# Design review: a minibinder for a DUF1366 domain-containing protein

The target is a DUF1366 domain-containing protein.

Target sequence: MKLEFLSKSVDYVGGEPYKTRVVLGNSEGAIYPVFFDPDFISKESGELFKLAWEKIYQENFPKKAENDKFNQVDEQLEKNKKAGEANKQKVEDVATLTDVLISLAITRDGGMEQSAYAKVAAIIKPLVKEQRYTNGDIVAMPYPFDTNSKWAQGTATIFKFQMQQSEGYTYQSQTIADMLQKGVLTIVMPKIE

Starting binder sequence: SIIGMLLTELISLLKKYAKKFKYFVDNEQKGIKMPKKPMQRLYRSMYRLYRRIKRVIKKLLKVMEDEDAIELLNDLSFTVDHIIKAVKEVADQ

A model of the two together, with the target as the first chain:
Amino acid sequence: MKLEFLSKSVDYVGGEPYKTRVVLGNSEGAIYPVFFDPDFISKESGELFKLAWEKIYQENFPKKAENDKFNQVDEQLEKNKKAGEANKQKVEDVATLTDVLISLAITRDGGMEQSAYAKVAAIIKPLVKEQRYTNGDIVAMPYPFDTNSKWAQGTATIFKFQMQQSEGYTYQSQTIADMLQKGVLTIVMPKIE
Amino acid sequence: SIIGMLLTELISLLKKYAKKFKYFVDNEQKGIKMPKKPMQRLYRSMYRLYRRIKRVIKKLLKVMEDEDAIELLNDLSFTVDHIIKAVKEVADQ
């Protein structure tokens, strides 16, 4: 059944505006009045036609109308979630590239000046228990020895994983001194004067 | 998103910067002394990337709200500053 906009008018009760009457119908004799607040009379006929059809839809198919609204909200929330996850991955890629740049900077010939080294060592993460490491990974840990008068024990120092075998190493809270002795780590020292 | 677009540009620039710096470091470790003109070209190409990287980081820092990401961007900014200074010192020899 196709309905068209037929008319709009204001119904009065006791001389006061009561409702806006919007009548939909067709040439087959269908007449379907839809009622709104009296201030709706000022709306354009095209807008009232749309509002009248929406009211008919809501009143006759309320469960479907409600489900359509929920589906639209769910779709927008999923799009927002996916955008946030993509940005999180991009931040991780930036972190990886930063680590590559740091690794290159500490391995260049001649060693790093001590003030710059200290700032870089503060950027580098410490060993994490249960984490698996592979050759080329770098960590910052307290210097374990008290035998160098120019580099104090406890000073944040950079270590590089450099093992004979490439199978990886899972950190289980071994001491740095032990890991150095076993050839798991090498020390990356700054310039010492 | 604006953050996503800036991060994508930053990743592209960092890949190029890292490739050029790796070439520099590899030559040093092999004992290869680059001739003056090629070394100056390497520095200039890295410096152009450096300036673009700094601009993108500045824009990201204006809009980034995640404190961990802000710390990372500051750490990156210091790192690229140090690298370009190191390359410049060699290029000026």

All structures here are computer models, and all effects on binding are predicted from them rather than measured.

## 1. F78D

Binder F78, on helix 3, rests against target K119 and I123. Replacing it with aspartate sharply reduces predicted binding. The candidate has no reliable bound pose, probably because a short, charged side chain cannot cover the nonpolar surface under the ring.

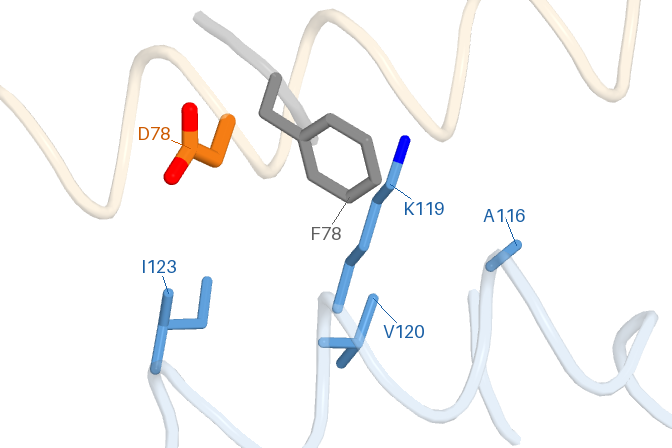
Binder F78D with target A116, K119, V120 and I123, showing the old side chain in gray, the new in orange and the target residues in blue. Throughout, dashed lines are the polar contacts of just the one model drawn; the description keeps to bonds found in a majority of the models.

## 2. L14I, Y17R, K22R and F78Q

On binder helix 1, L14, Y17 and K22 touch target L97, L101 and L104, respectively, while binder F78 meets target K119 and I123. Predicted binding is greatly reduced, and the pose is again uncertain. Trading aromatic rings for polar groups is a plausible cause, though no substitution is isolated.

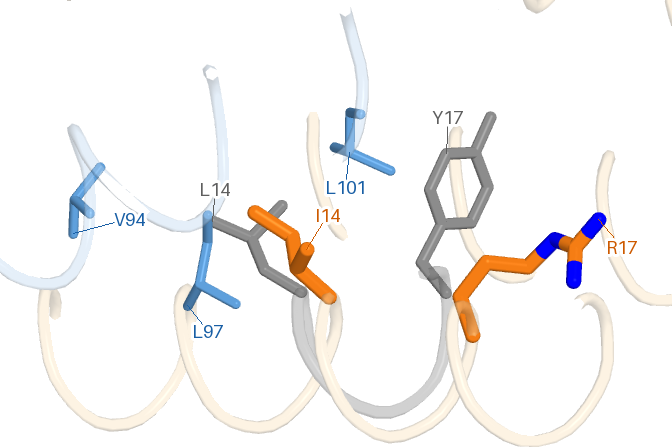
Binder L14I and Y17R, overlaid on the earlier design's pose, with target V94, L97 and L101.

## 3. A18V

Binder A18, on helix 1, sits against target L101. Valine leaves predicted binding essentially unchanged, so the starting design stays. The larger side chain also reaches target V100, but binder I11 and A86 lose contact with target L97 and R108, respectively, which may cancel the gain.

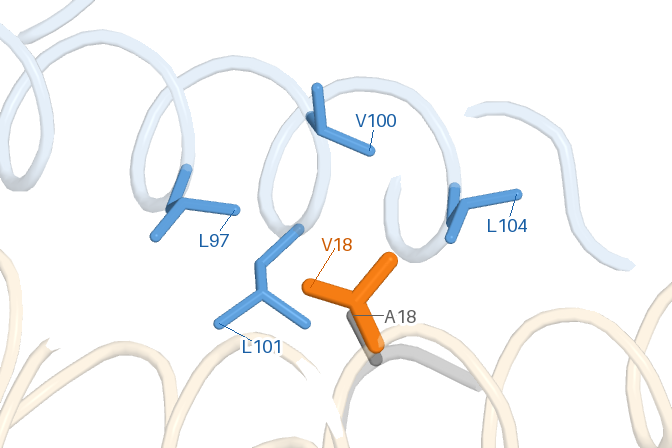
Binder A18V with target L97, V100, L101 and L104.

## 4. T8D

Early in helix 1, binder T8 hydrogen-bonds to target K90. Aspartate improves predicted binding, making this the best design so far. Binder D8 lies against the same lysine and forms a salt bridge, so the complementary charge likely explains the gain. Elsewhere, target R108 gains contact with binder F24 and loses it with binder A86.

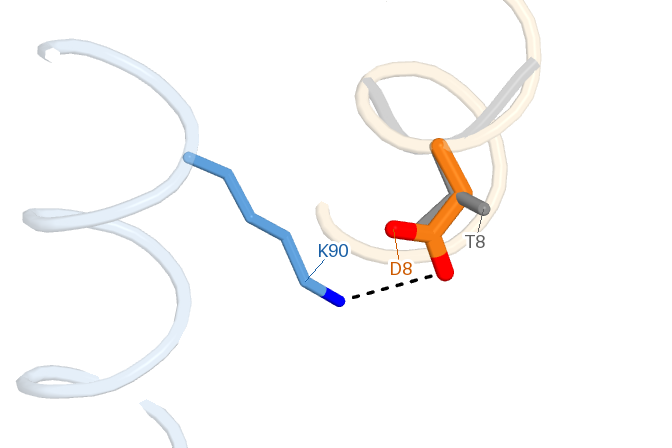
Binder T8D with target K90.

## 5. T79I

Binder T79, on helix 3, touches target L101. With isoleucine, predicted binding is improved, and T79I is carried forward alongside T8D. The new side chain contacts both target L101 and I102, which probably suit its hydrocarbon better than threonine's hydroxyl. Binder E28 also now sits near the like charge of target D109.

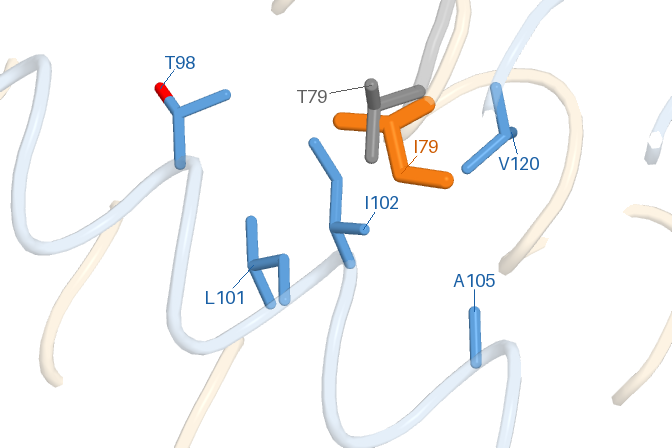
Binder T79I with target T98, L101, I102, A105 and V120.

## 6. D8M, F24L, V25S and I79E

Binder D8 pairs with target K90, binder F24 meets target R108, binder V25 touches target L104 and R108, and binder I79 rests on target L101 and I102. Together, the substitutions severely reduce predicted binding. No dependable pose emerges. Placing glutamate against a hydrophobic patch is a likely cost, but removing the salt bridge or shrinking the other side chains could also contribute.

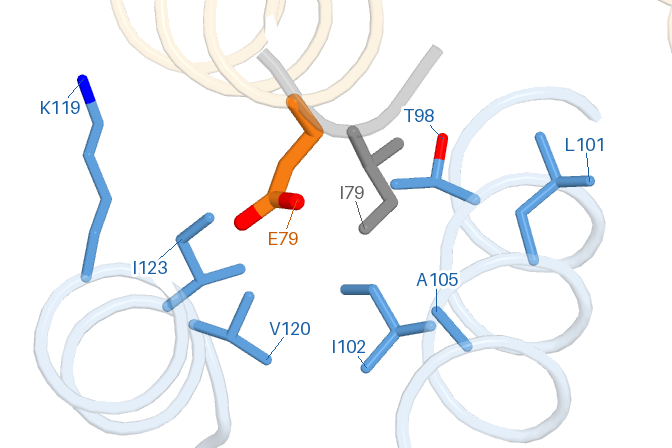
Binder I79E, overlaid on the earlier design's pose, with target T98, L101, I102, A105, K119, V120 and I123.

## 7. L14H

Binder L14 lies against target L97. Histidine here brings a large reduction in predicted binding, and leucine stays. Binder H14 touches target L97 and L101 but makes no hydrogen bond to the target, so its polar ring may be buried without a partner. Binder L72 gains contact with target V91, while binder E28 parts from target D109.

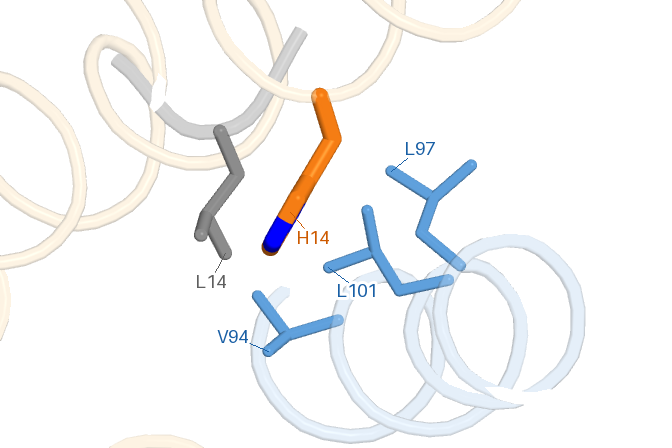
Binder L14H with target V94, L97 and L101.

## 8. G4S

Near the start of helix 1, binder G4 only grazes target N87 and K90. Predicted binding is about the same with serine, which is not kept. It hydrogen-bonds to target K90, perhaps adding little because that lysine already pairs with binder D8.

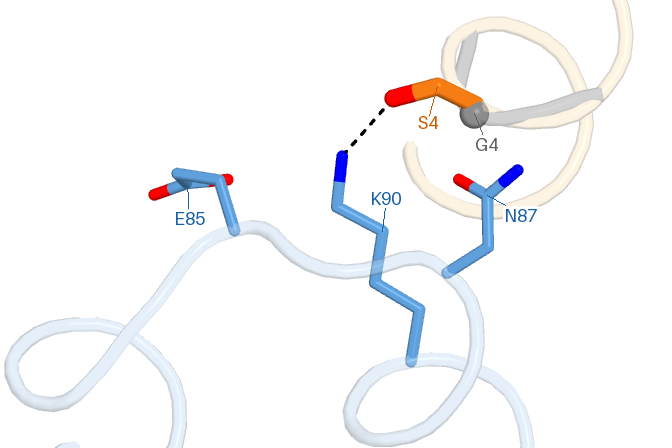
Binder G4S, with the old binder overlaid on the new pose, beside target E85, N87 and K90.

## 9. L14H, A18V, K22T and D75L

Binder L14 touches target L97, binder A18 brushes target V100, L101 and L104, and binder K22 meets target L104. On helix 3, binder D75 sits against target I123. The combination improves predicted binding and becomes the best design so far.

Binder L75 now spreads across target T98, I102, V120 and I123, a mostly nonpolar patch that plausibly prefers leucine to a carboxylate. Binder H14 and V18 both contact target L97 and L101. Unlike in candidate 7, the histidine also hydrogen-bonds to the side chain and backbone of target T98, which may explain why it is tolerated here.

Binder F21 gains target L101 and R108, and binder D68 forms a salt bridge with target K125. Meanwhile, binder T22 hardly reaches target L104, and binder E28 and Q29 lose their hydrogen bonds to the target backbone. No single substitution can take the credit.

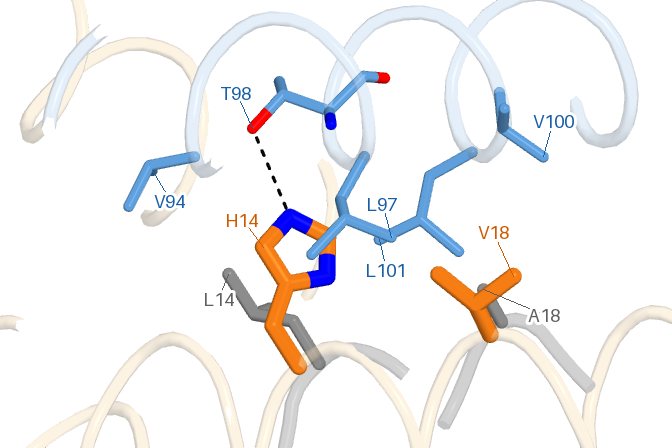
Binder L14H and A18V with target V94, L97, T98, V100 and L101.

## 10. G4S, L13I, Y17F and D68E

Binder G4 skims target N87 and K90, and binder L13 makes no consistent target contact. Binder Y17 rests on target L101, while binder D68 pairs with target K125. There is no clear change in predicted binding, so candidate 9 stands.

Binder S4 again hydrogen-bonds to target K90, and binder I13 stays off the interface. Binder F17 and E68 keep their predecessors' partners, suggesting that the tyrosine hydroxyl and the acid's exact length matter little.

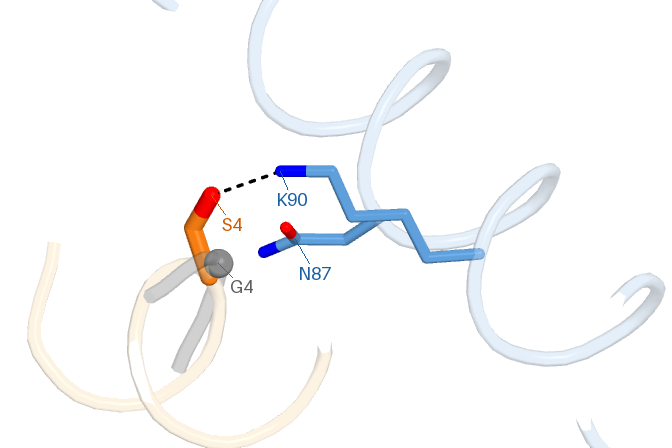
Binder G4S with target N87 and K90.

## 11. V18L, D68T, L75F and I79V

Binder V18 touches target L97 and L101, and binder D68 pairs with target K125. Binder L75 covers target T98, I102, V120 and I123, while binder I79 meets target L101 and I102. This set reduces predicted binding and is dropped.

Binder T68 loses the salt bridge, and binder F75 retains only target T98 and I123. Binder L18 shifts to target V100 and L101, whereas binder V79 keeps the same partners. The missing charge pair and a poorer fit for the rigid ring may both contribute.

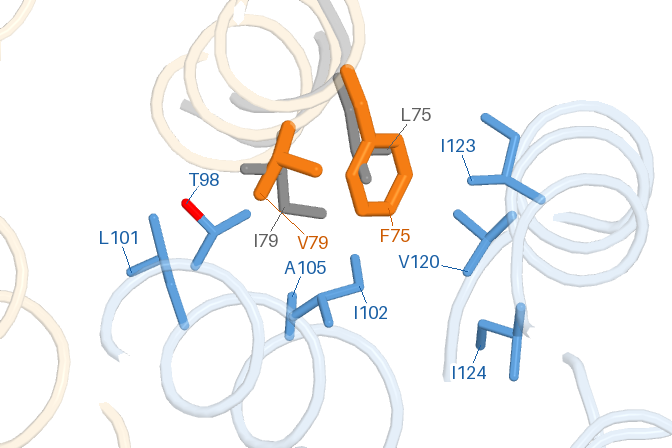
Binder L75F and I79V with target T98, L101, I102, A105, V120, I123 and I124.

## 12. I83F

On helix 3, binder I83 nestles against target L101 and A105. Predicted binding falls steeply with phenylalanine. The ring keeps both partners, but binder V18 loses target L97 and binder F21 loses target R108. The added bulk may disturb how helix 1 sits.

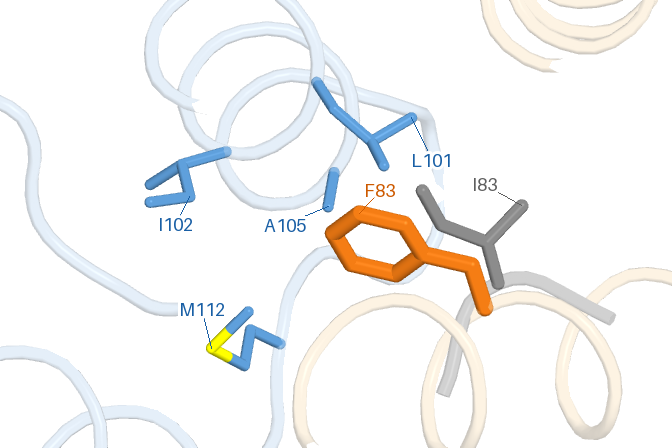
Binder I83F with target L101, I102, A105 and M112.

## 13. S1A, I3V, E28K and A86Q

Binder S1 and I3 lightly touch target N87, and binder A86 grazes target R108. Binder E28, late in helix 1, forms a salt bridge with that arginine, close to target D109. The candidate shows much reduced predicted binding.

Binder K28 only brushes target D109 and G110, while binder Q86 hydrogen-bonds to the backbone of that glycine. Binder A1 and V3 make little or no contact. Reversing the charge beside target R108 is the likeliest cause, although it is not tested alone.

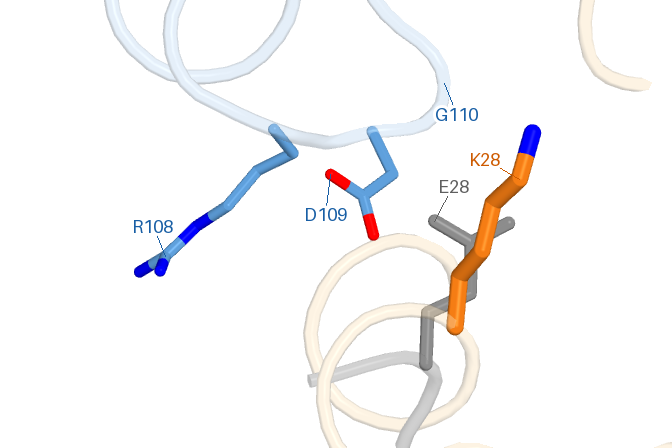
Binder E28K with target R108, D109 and G110.

## 14. A69M

Binder A69, on helix 3, touches target V91. Methionine strongly reduces predicted binding. It still meets that valine, while binder V18 and F21 lose target L97 and R108, respectively. Crowding is possible, but the contacts do not clearly explain so large an effect.

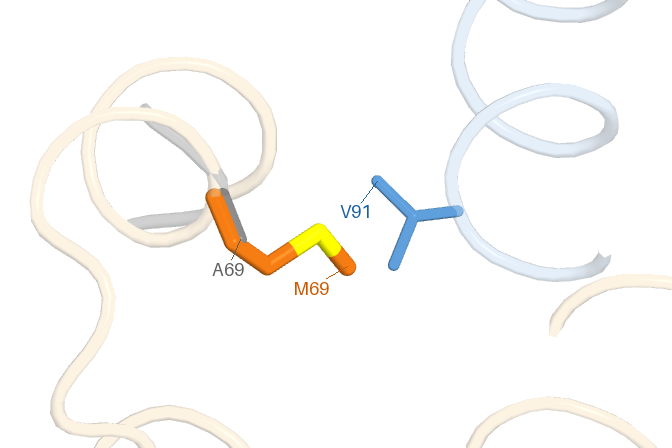
Binder A69M with target V91.

## 15. V25W

Binder V25, on helix 1, lies against target L104 and R108. With tryptophan, predicted binding drops far below that of the best design so far. The new residue touches target L104, T107 and R108, and hydrogen-bonds to the threonine and to the leucine's backbone. These added contacts do not account for the loss, though the large ring may be hard to accommodate.

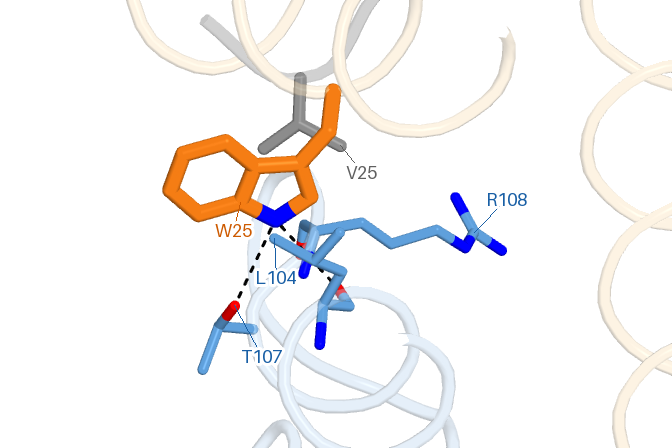
Binder V25W with target L104, T107 and R108.

## The final design

Candidate 9 is the best overall, with predicted binding greatly improved over the start and a confidently modelled interface. It carries T8D, L14H, A18V, K22T, D75L and T79I.

Final binder sequence: SIIGMLLDELISLHKKYVKKFTYFVDNEQKGIKMPKKPMQRLYRSMYRLYRRIKRVIKKLLKVMEDEDAIELLNLLSFIVDHIIKAVKEVADQ

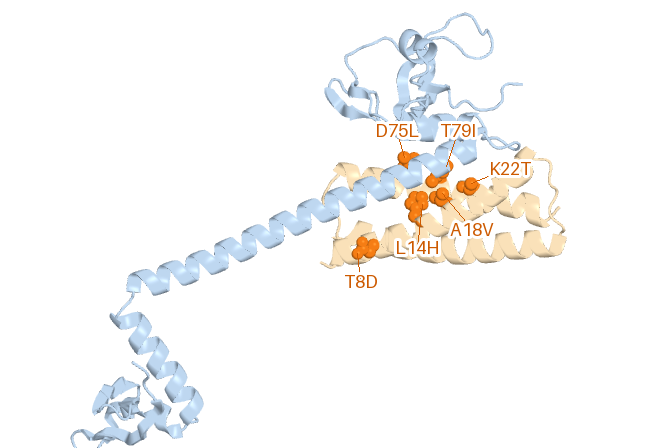
The final complex, with the target in pale blue, the binder in pale orange and side chains that differ from the start as orange spheres.

## What this target wants from a binder

The predictions favor a largely hydrophobic face on binder helices 1 and 3, laid along the target helix from V91 to A105. Binder L7, L10, I11, V18, F21, L72 and I83 supply much of it. Aliphatic side chains at binder positions 75 and 79 suit the patch around target I102, and aromatic binder F78 covers target A116, K119 and V120. Either tyrosine or phenylalanine appears acceptable at binder position 17.

Around that face, the models favor acids opposite the target's basic residues: binder D8 with target K90, binder E28 with target R108, and binder D68 and E71 with target K125. Binder H14 is accommodated only in the combination where it hydrogen-bonds to target T98.

The predictions argue against aspartate at binder position 78 and, less certainly, glutamate at 79 or lysine at 28. They also favor keeping binder V25, A69 and I83 compact, since the larger side chains tried there sharply reduce predicted binding even while keeping their contacts.